# Interface mutations in a nanobody designed against a Bacteroidota DNA methylase

The target was a DNA methylase from Bacteroidota, possibly a single domain of the full protein. The site combined a helix bearing acidic, polar and hydrophobic side chains with a neighboring strand. All structures and outcomes here reflect a model's prediction of the interface rather than laboratory measurement.

Target sequence: MRRLYKKYLNTYAAVHRNNSTKAEVRLWCEVLRKRQLRGFRFRRQVPLGKFIADFYCQELNLVIEVDGYTHDTYLETIENDREKDAFFERMNLKVLRFSDDQVFNNIDDIREVLENYASSFPEKK

Starting binder, a 114-residue nanobody (VHH): QVQLQESGGGLVQAGGSLRLSCAASGSVLIRYNTGWYRQAPGKQREFVAISHRSVYVLAGSVKGRFTISRDNAKNTVYLQMNSLEPEDTAVYYCNVERDGKSYWGQGTQVTVSA

Backbone model:
């Protein structure tokens, strides 16, 4: 009886740790997919060298990363982000990192940041 | 035409702090991405920070050490740099961008000695 209850609690903890995935989905659906951002095509979970970019647009030379709260609190994760960003910058890719909080609470302002960046490139629509 | 003037650069020992300022002409900060880039000797100009409305974005290399802020009444953006490392040595540029236009300041030198 109580062993099943512990398994049930572990399942609940796993569900609650998915907030960064939800923020990624929201940014994708509301801003990036279907060429919403000035006609530019973004791809999800793109392998670039030894790293995986959350979102990538070749025409904008842009990588977008969404960082969860737990991502920011682990020292090991911070060091990995520095290495990943340095790798992308050597490839002449701009990296913009947004937190889960910014995506959930400030999505329209994120859209404006990205539109202002993209406005210096030839529009695809 | 947008005019940008950086200030606050200088020489500092590792572990120290500096605060950069960028004064902009007109009401640029309300409408534009406003931010900071830097260029170390022999390297490409790299992104440091952007501010626009309620959004603030920091490069991974400076996250946790640098803070970007702004004062819209003074039309000024700030970069607070703490826990400086020799690798932060660079010319720091203020930048604004919108509607296919990008404007740069003259740059201010930051040198971090060991």
């Amino acid at each position: 009886m109580r062993r099943l209850y512990k398994k049930y609690l572990n399942t609940y903890a796993a569900v609650h740790r998915n907030n960064s995935t939800k923020a990624e989905v929201r940014l994708w659906c509301e801003v990036l997919r279907k060429r919403q951002l000035r006609g530019f095509r973004f791809r999800r979970q793109v392998p670039l060298g030894k790293f995986i970019a959350d979102f990538y647009c070749q025409e904008l030379n842009l990588v977008i990363e969404v960082d969860g709260y737990t991502h920011d609190t682990y020292l090991e994760t911070i060091e990995n982000d520095r290495e990943k960003d340095a790798f992308f910058e050597r490839m002449n890719l701009k990296v913009l990192r947004f937190s889960d909080d910014q995506v959930f609470n400030n999505i329209d302002d994120i859209r404006e940041v990205l539109e202002n960046y993209a406005s210096s490139f030839p529009e695809k629509k | 035409q947008v005019q940008l003037q950086e200030s606050g650069g200088g020489l500092v020992q590792a572990g120290g702090s500096l605060r950069l300022s960028c004064a902009a002409s007109g009401s640029v900060l309300i409408r534009y991405n406003t931010g900071w880039y830097r260029q170390a000797p022999g390297k490409q100009r790299e992104f440091v920070a952007i501010s626009h409305r309620s959004v603030y974005v920091l490069a991974g290399s400076v996250k946790g050490r640098f803070t970007i802020s702004r004062d819209n009444a003074k039309n000024t953006v700030y970069l607070q740099m703490n826990s400086l490392e020799p690798e932060d040595t660079a010319v720091y540029y203020c930048n604004v961008e919108r509607d296919g236009k990008s404007y740069w300041g003259q740059g201010t030198q930051v040198t971090v000695s060991a």

Residues were numbered sequentially along each chain, not by an antibody scheme. Initially, the binder's CDR1 and CDR2 lay against the target helix around D109–N116, while CDR2 and the framework covered target strand residues K94, L96 and F98. Each variant was made from, and compared with, the current lead, beginning with this design. Mutations always refer to the binder.

## E97K

Following E97K, the target was predicted to be bound far worse than by the starting design. E97, in CDR3, had only grazed target N116 and Y117, yet the lysine variant could not be docked with confidence. Such light contacts did not explain the effect, although the charge reversal may have contributed.

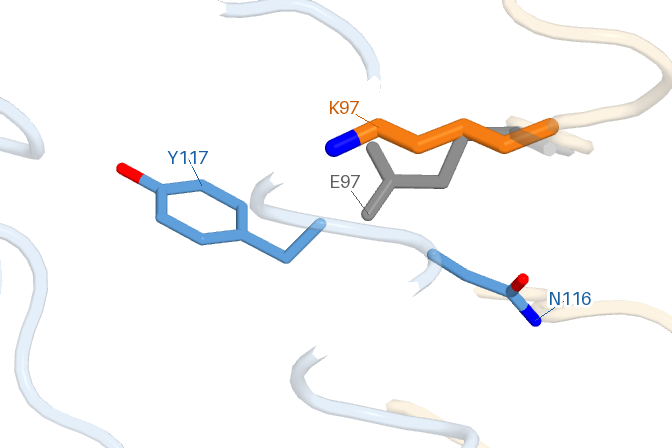
E97K overlaid on the earlier pose near target N116 and Y117, with the old side chain gray, the new one orange and target residues blue. Throughout, dashed lines are the polar contacts of just the one model drawn; the discussion ignores those that don't recur across predictions.

## Y32L

Y32L was likely a major setback. The CDR1 tyrosine had made only marginal contact with target N116, but with leucine no reliable complex emerged. The ring may have supported the loop's shape, which the contacts alone could not show.

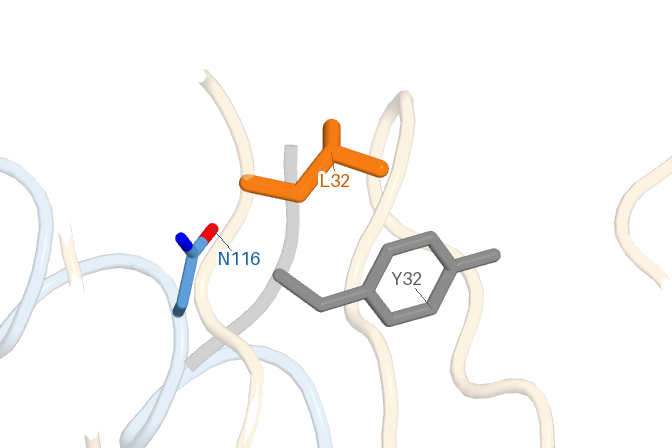
Y32L beside target N116.

## R98L

The R98L variant was predicted to bind the target more tightly. In CDR3, R98 had rested against target N116, whereas leucine only brushed N116 and S119. Binder R31 gained a backbone hydrogen bond to target N116, and binder E97 settled against the same residue, so the benefit may have come from repositioned neighbors. This variant became the current lead.

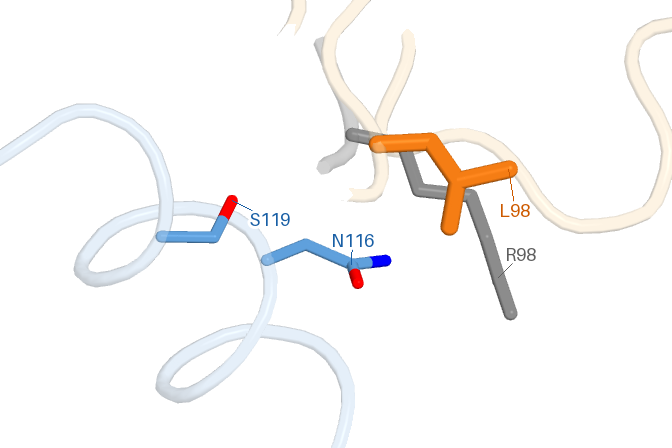
R98L with target N116 and S119.

## H52Y

For this binder, H52Y was predicted to hinder binding severely. The CDR2 histidine had hydrogen-bonded to target E112 and lain against E112 and V113. The tyrosine variant had no dependable placement, perhaps because its longer side chain did not fit so close to the helix.

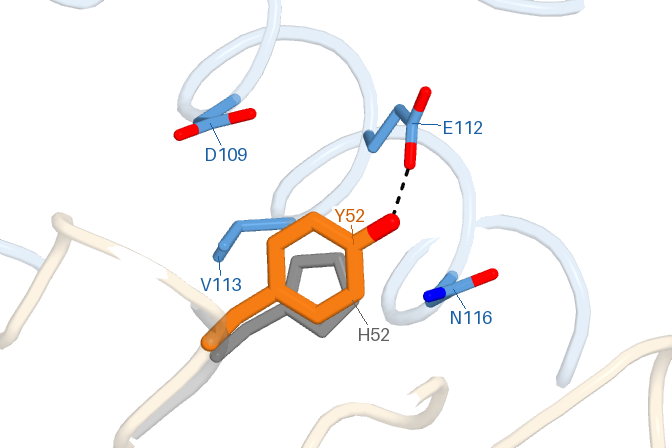
H52Y with target D109, E112, V113 and N116.

## N33V

With N33V in place, the binder fell far short of the current lead in the prediction. N33, in CDR1, had hydrogen-bonded to target N116 and the backbone of V113. Valine, lacking a polar side chain, kept only nonpolar contact with N116. Binder H52 gained contact with target D109, but binder R31, Y37 and S54 lost hydrogen bonds to target N116, K94 and N106, respectively. In this background, the asparagine appeared to steady the wider interface.

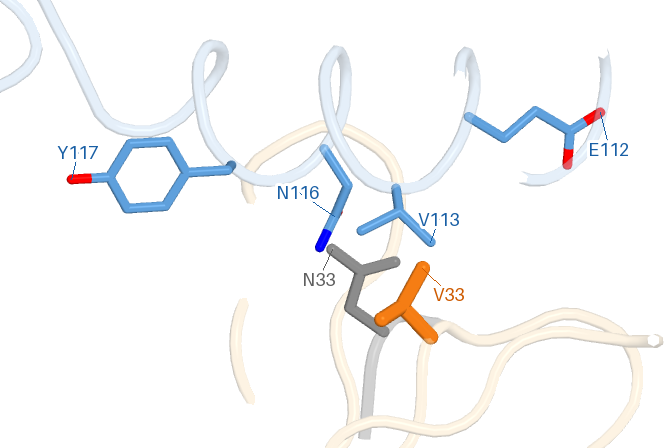
N33V with target E112, V113, N116 and Y117.

## R53F

With R53F installed, the design was expected to be a much inferior binder. R53, in CDR2, had formed salt bridges with target D109 and E112, and the variant's position was left uncertain. Replacing a positive charge with a nonpolar ring probably suited this acidic patch poorly.

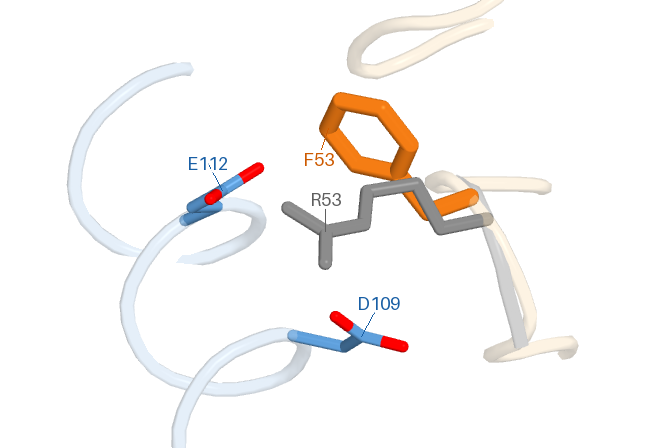
R53F overlaid on the earlier pose near target D109 and E112.

## V55Y

Following V55Y, predicted binding was far weaker than for the current lead. The CDR2 valine had nestled among target F98, D109, I110 and V113, between strand and helix. Tyrosine yielded no credible pose, suggesting that this largely hydrophobic pocket lacked room for an aromatic ring.

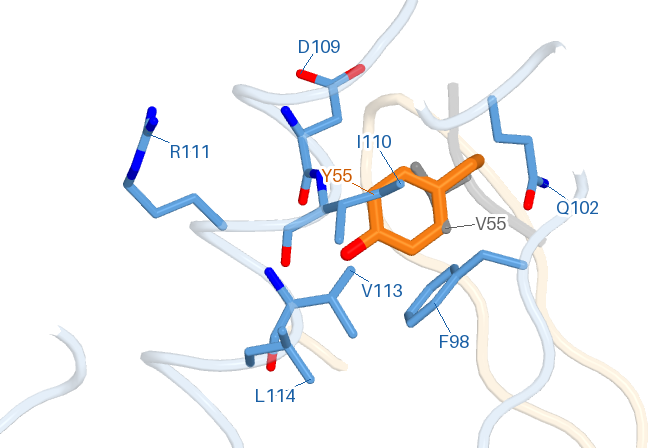
V55Y overlaid on the earlier pose near target F98, D109, I110 and V113.

## A59L

A59L was likely a large step backward. A59, at the end of CDR2, had been only lightly in touch with target D85 and E89, and the leucine variant could not be placed reliably. A larger hydrophobic group beside these carboxylates may have been unfavorable, but the contacts offered little evidence.

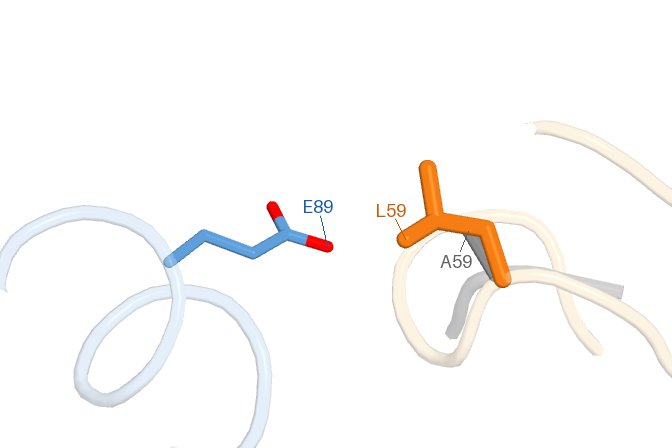
A59L beside target E89.

## R53M/V57L

The R53M/V57L variant was predicted to bind much more loosely, and its pose was unresolved. Within CDR2, methionine removed the charge that had paired with target D109 and E112, while leucine enlarged a side chain seated on target L96, R97 and F98. Lost salt bridges would be consistent with R53F, but the two mutations could not be separated.

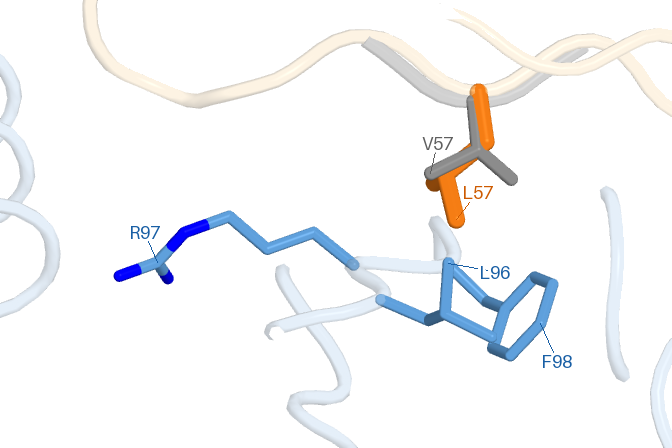
V57L overlaid on the earlier pose near target L96, R97 and F98.

## E97Y

For this binder, E97Y was predicted to help binding. The glutamate had lain against target N116 and Y117. Tyrosine hydrogen-bonded to target R38 and E115 and rested along E115, N116 and S119, its ring plausibly providing both surface and reach for the hydroxyl.

The pose also shifted. Binder N33 exchanged its contacts with target V113 for packing and hydrogen bonds with E112, and binder R31 lost its backbone hydrogen bond to target N116. The R98L/E97Y design became the current lead.

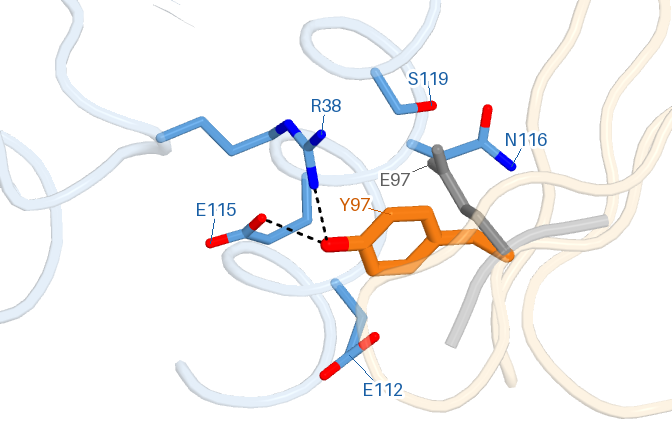
E97Y with target R38, E112, E115, N116 and S119, the old binder overlaid on the new pose.

## V55I

With V55I in place, the binder was predicted to underperform the current lead by a wide margin. Isoleucine retained target D109, I110 and V113 but lost F98, and binder V57 came away from target F98 and V113. New contacts from binder E46 to target K94, and from binder H52 to target D109 and V113, did not compensate. In this variant, the added bulk may have lifted CDR2 off the hydrophobic patch.

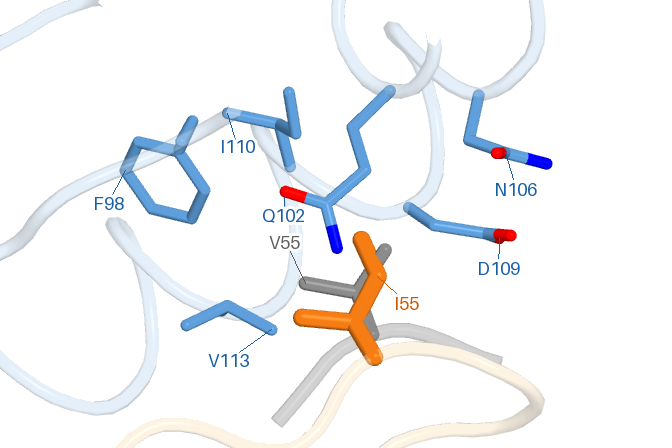
V55I with target F98, Q102, N106, D109, I110 and V113.

## S54G/Y97M

With S54G/Y97M installed, the design was expected to be a far poorer binder, and no trustworthy pose was found. S54 had by then only skimmed target N106 and D109, though glycine could have loosened CDR2. Methionine could not reproduce the hydrogen bonds from Y97 to target R38 and E115. Either mutation could have been responsible.

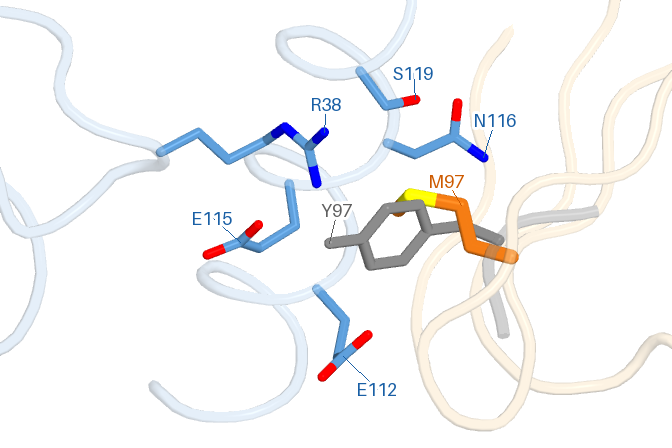
Y97M overlaid on the earlier pose near target R38, E112, E115, N116 and S119.

## V28D/V55I

Following V28D/V55I, the target was predicted to be bound better than by the current lead. Position 28, in CDR1, made no persistent target contact as either valine or aspartate. This time I55 kept target F98, D109 and V113 and reached Q102 in place of I110, while binder N33 lost its hydrogen bond to the target E112 side chain.

Because V55I alone had fared badly on the same lead, V28D apparently changed how isoleucine was accommodated. The contacts did not reveal how, and V28D was not tested alone. Both mutations were carried forward in the new lead.

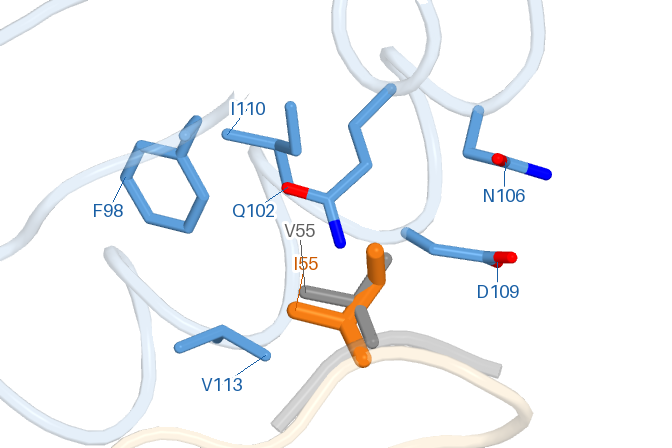
V55I with target F98, Q102, N106, D109, I110 and V113.

## R53F/Y97A

R53F/Y97A was likely a severe setback, leaving no well-defined complex. Phenylalanine removed the salt bridge from R53 to target D109, and alanine removed the ring and hydroxyl that had engaged target R38, E115, N116 and S119. R53F had already been damaging in an earlier lead, so the share due to Y97A was unknown.

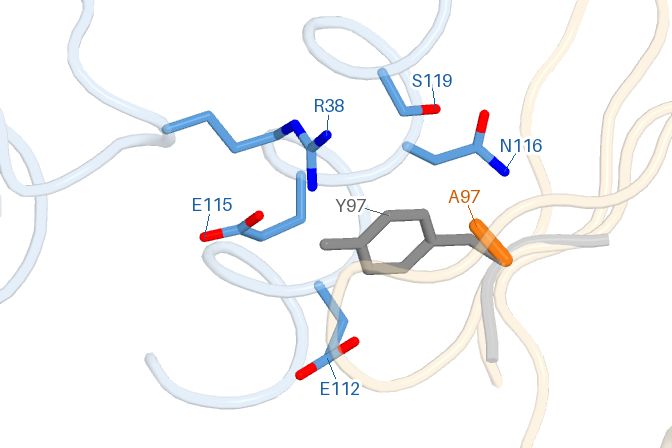
Y97A overlaid on the earlier pose near target R38, E112, E115, N116 and S119.

## S102T

The S102T variant was predicted to bind about as tightly as the current lead. Serine and threonine at this CDR3 position both hydrogen-bonded to target S119, so the shared hydroxyl probably sufficed. The mutation was not kept.

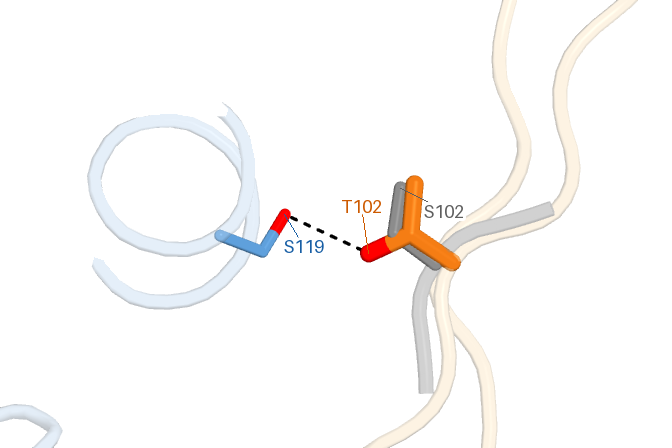
S102T beside target S119.

## G100M

For this binder, G100M was predicted to impair binding substantially. The backbone of G100, in CDR3, had hydrogen-bonded to target R38, which methionine merely grazed. Binder F47 also lost contact with target K94. Glycine may have allowed a loop conformation that a residue with a side chain could not readily adopt.

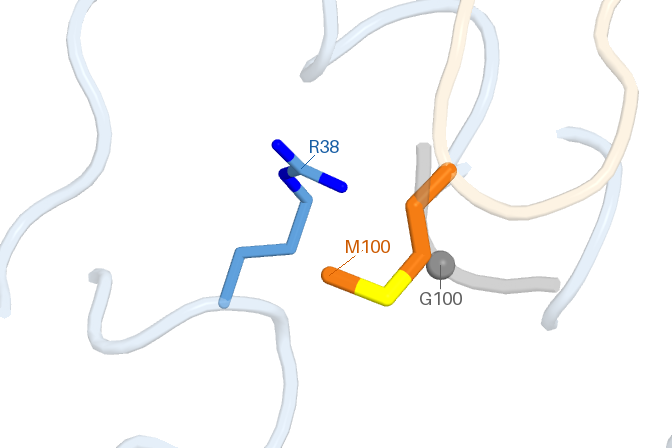
G100M beside target R38.

## Y97S

With Y97S in place, the binder trailed the current lead badly in the prediction and could not be docked confidently. Serine retained a hydroxyl but was presumably too short to reach target R38 and E115 or to cover N116 and S119. This single mutation supported a role for the whole tyrosine side chain.

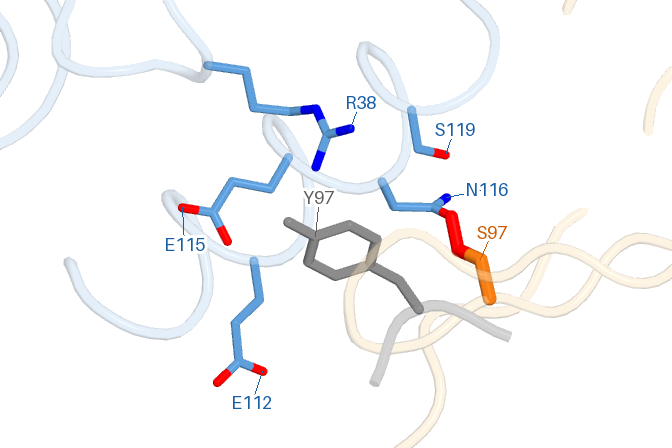
Y97S with target R38, E112, E115, N116 and S119.

## N33V/S102T

With N33V/S102T installed, the design was expected to be a roughly equivalent binder. V33 stayed against target E112 and N116 without the asparagine's hydrogen bonds, while T102 kept the hydrogen bond to target S119 and added packing there. Binder I55 and V57 lost contact with target Q102 and V113, respectively, and Y97 lost its hydrogen bond to target R38.

The contrast with N33V alone suggested that the shifted interface depended less on asparagine, although compensation by T102 could not be excluded. Neither mutation was kept.

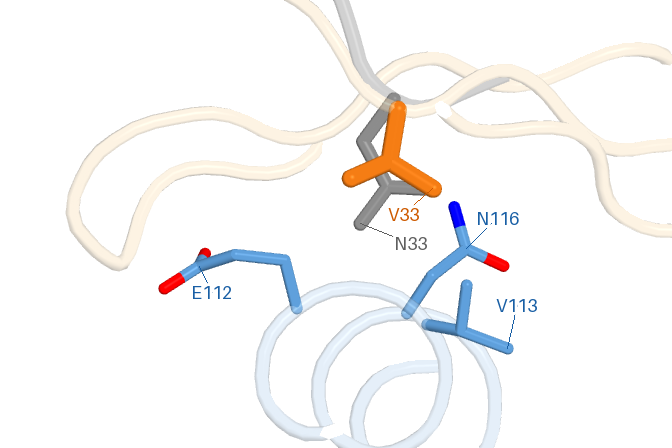
N33V with target E112, V113 and N116.

## V57A

Following V57A, predicted binding was much worse than for the current lead. The CDR2 valine had covered target L96, F98 and V113, whereas alanine lost F98 and scarcely reached the others. Binder I55 gained contact with target N106, but the hydrophobic patch was probably left underfilled.

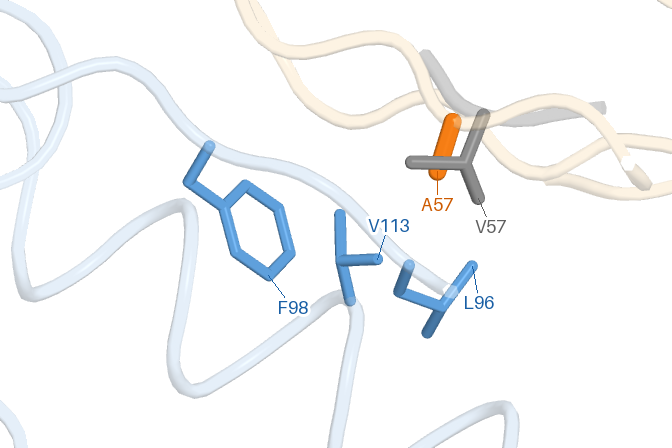
V57A with target L96, F98 and V113.

## Final design and the preferences of the site

The best design carried V28D/V55I/E97Y/R98L. It was predicted to bind far better than the starting nanobody, with a confidently modelled interface.

Final sequence: QVQLQESGGGLVQAGGSLRLSCAASGSDLIRYNTGWYRQAPGKQREFVAISHRSIYVLAGSVKGRFTISRDNAKNTVYLQMNSLEPEDTAVYYCNVYLDGKSYWGQGTQVTVSA

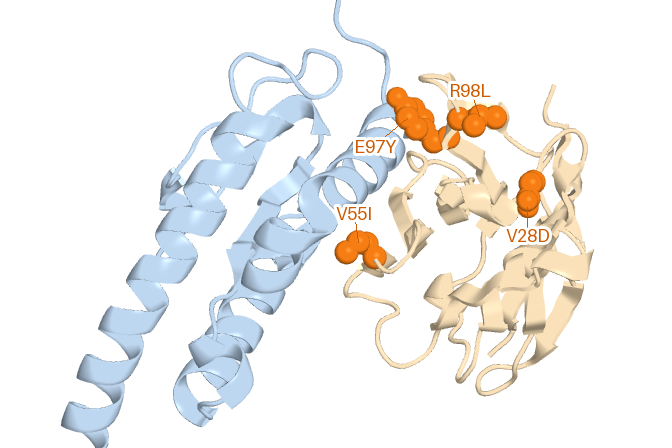
The final complex, with the target pale blue, the binder pale orange and side chains that differ from the start as orange spheres.

The predictions favored closely fitted hydrophobic side chains over target L96, F98, V113 and Y117, supplied by binder F47, I50, I55 and V57. Valine suited position 57, and isoleucine was favored at 55 only alongside D28. At target D109 and E112, they favored a positive residue at binder position 53 and histidine at 52.

Toward the end of the helix, the predictions favored tyrosine at 97, reaching target R38 and E115, with leucine rather than arginine at 98, glycine at 100 and either serine or threonine at 102. Binder N33, Y37 and N95 hydrogen-bonded to target N116, although the need for N33 depended on context. The framework added a salt bridge from binder E46 to target K94.

The predictions disfavored tyrosine at 52 or 55, leucine at 32 or 59, removing the charge at 53, shrinking 57 or 97, lysine at 97, and methionine at 100.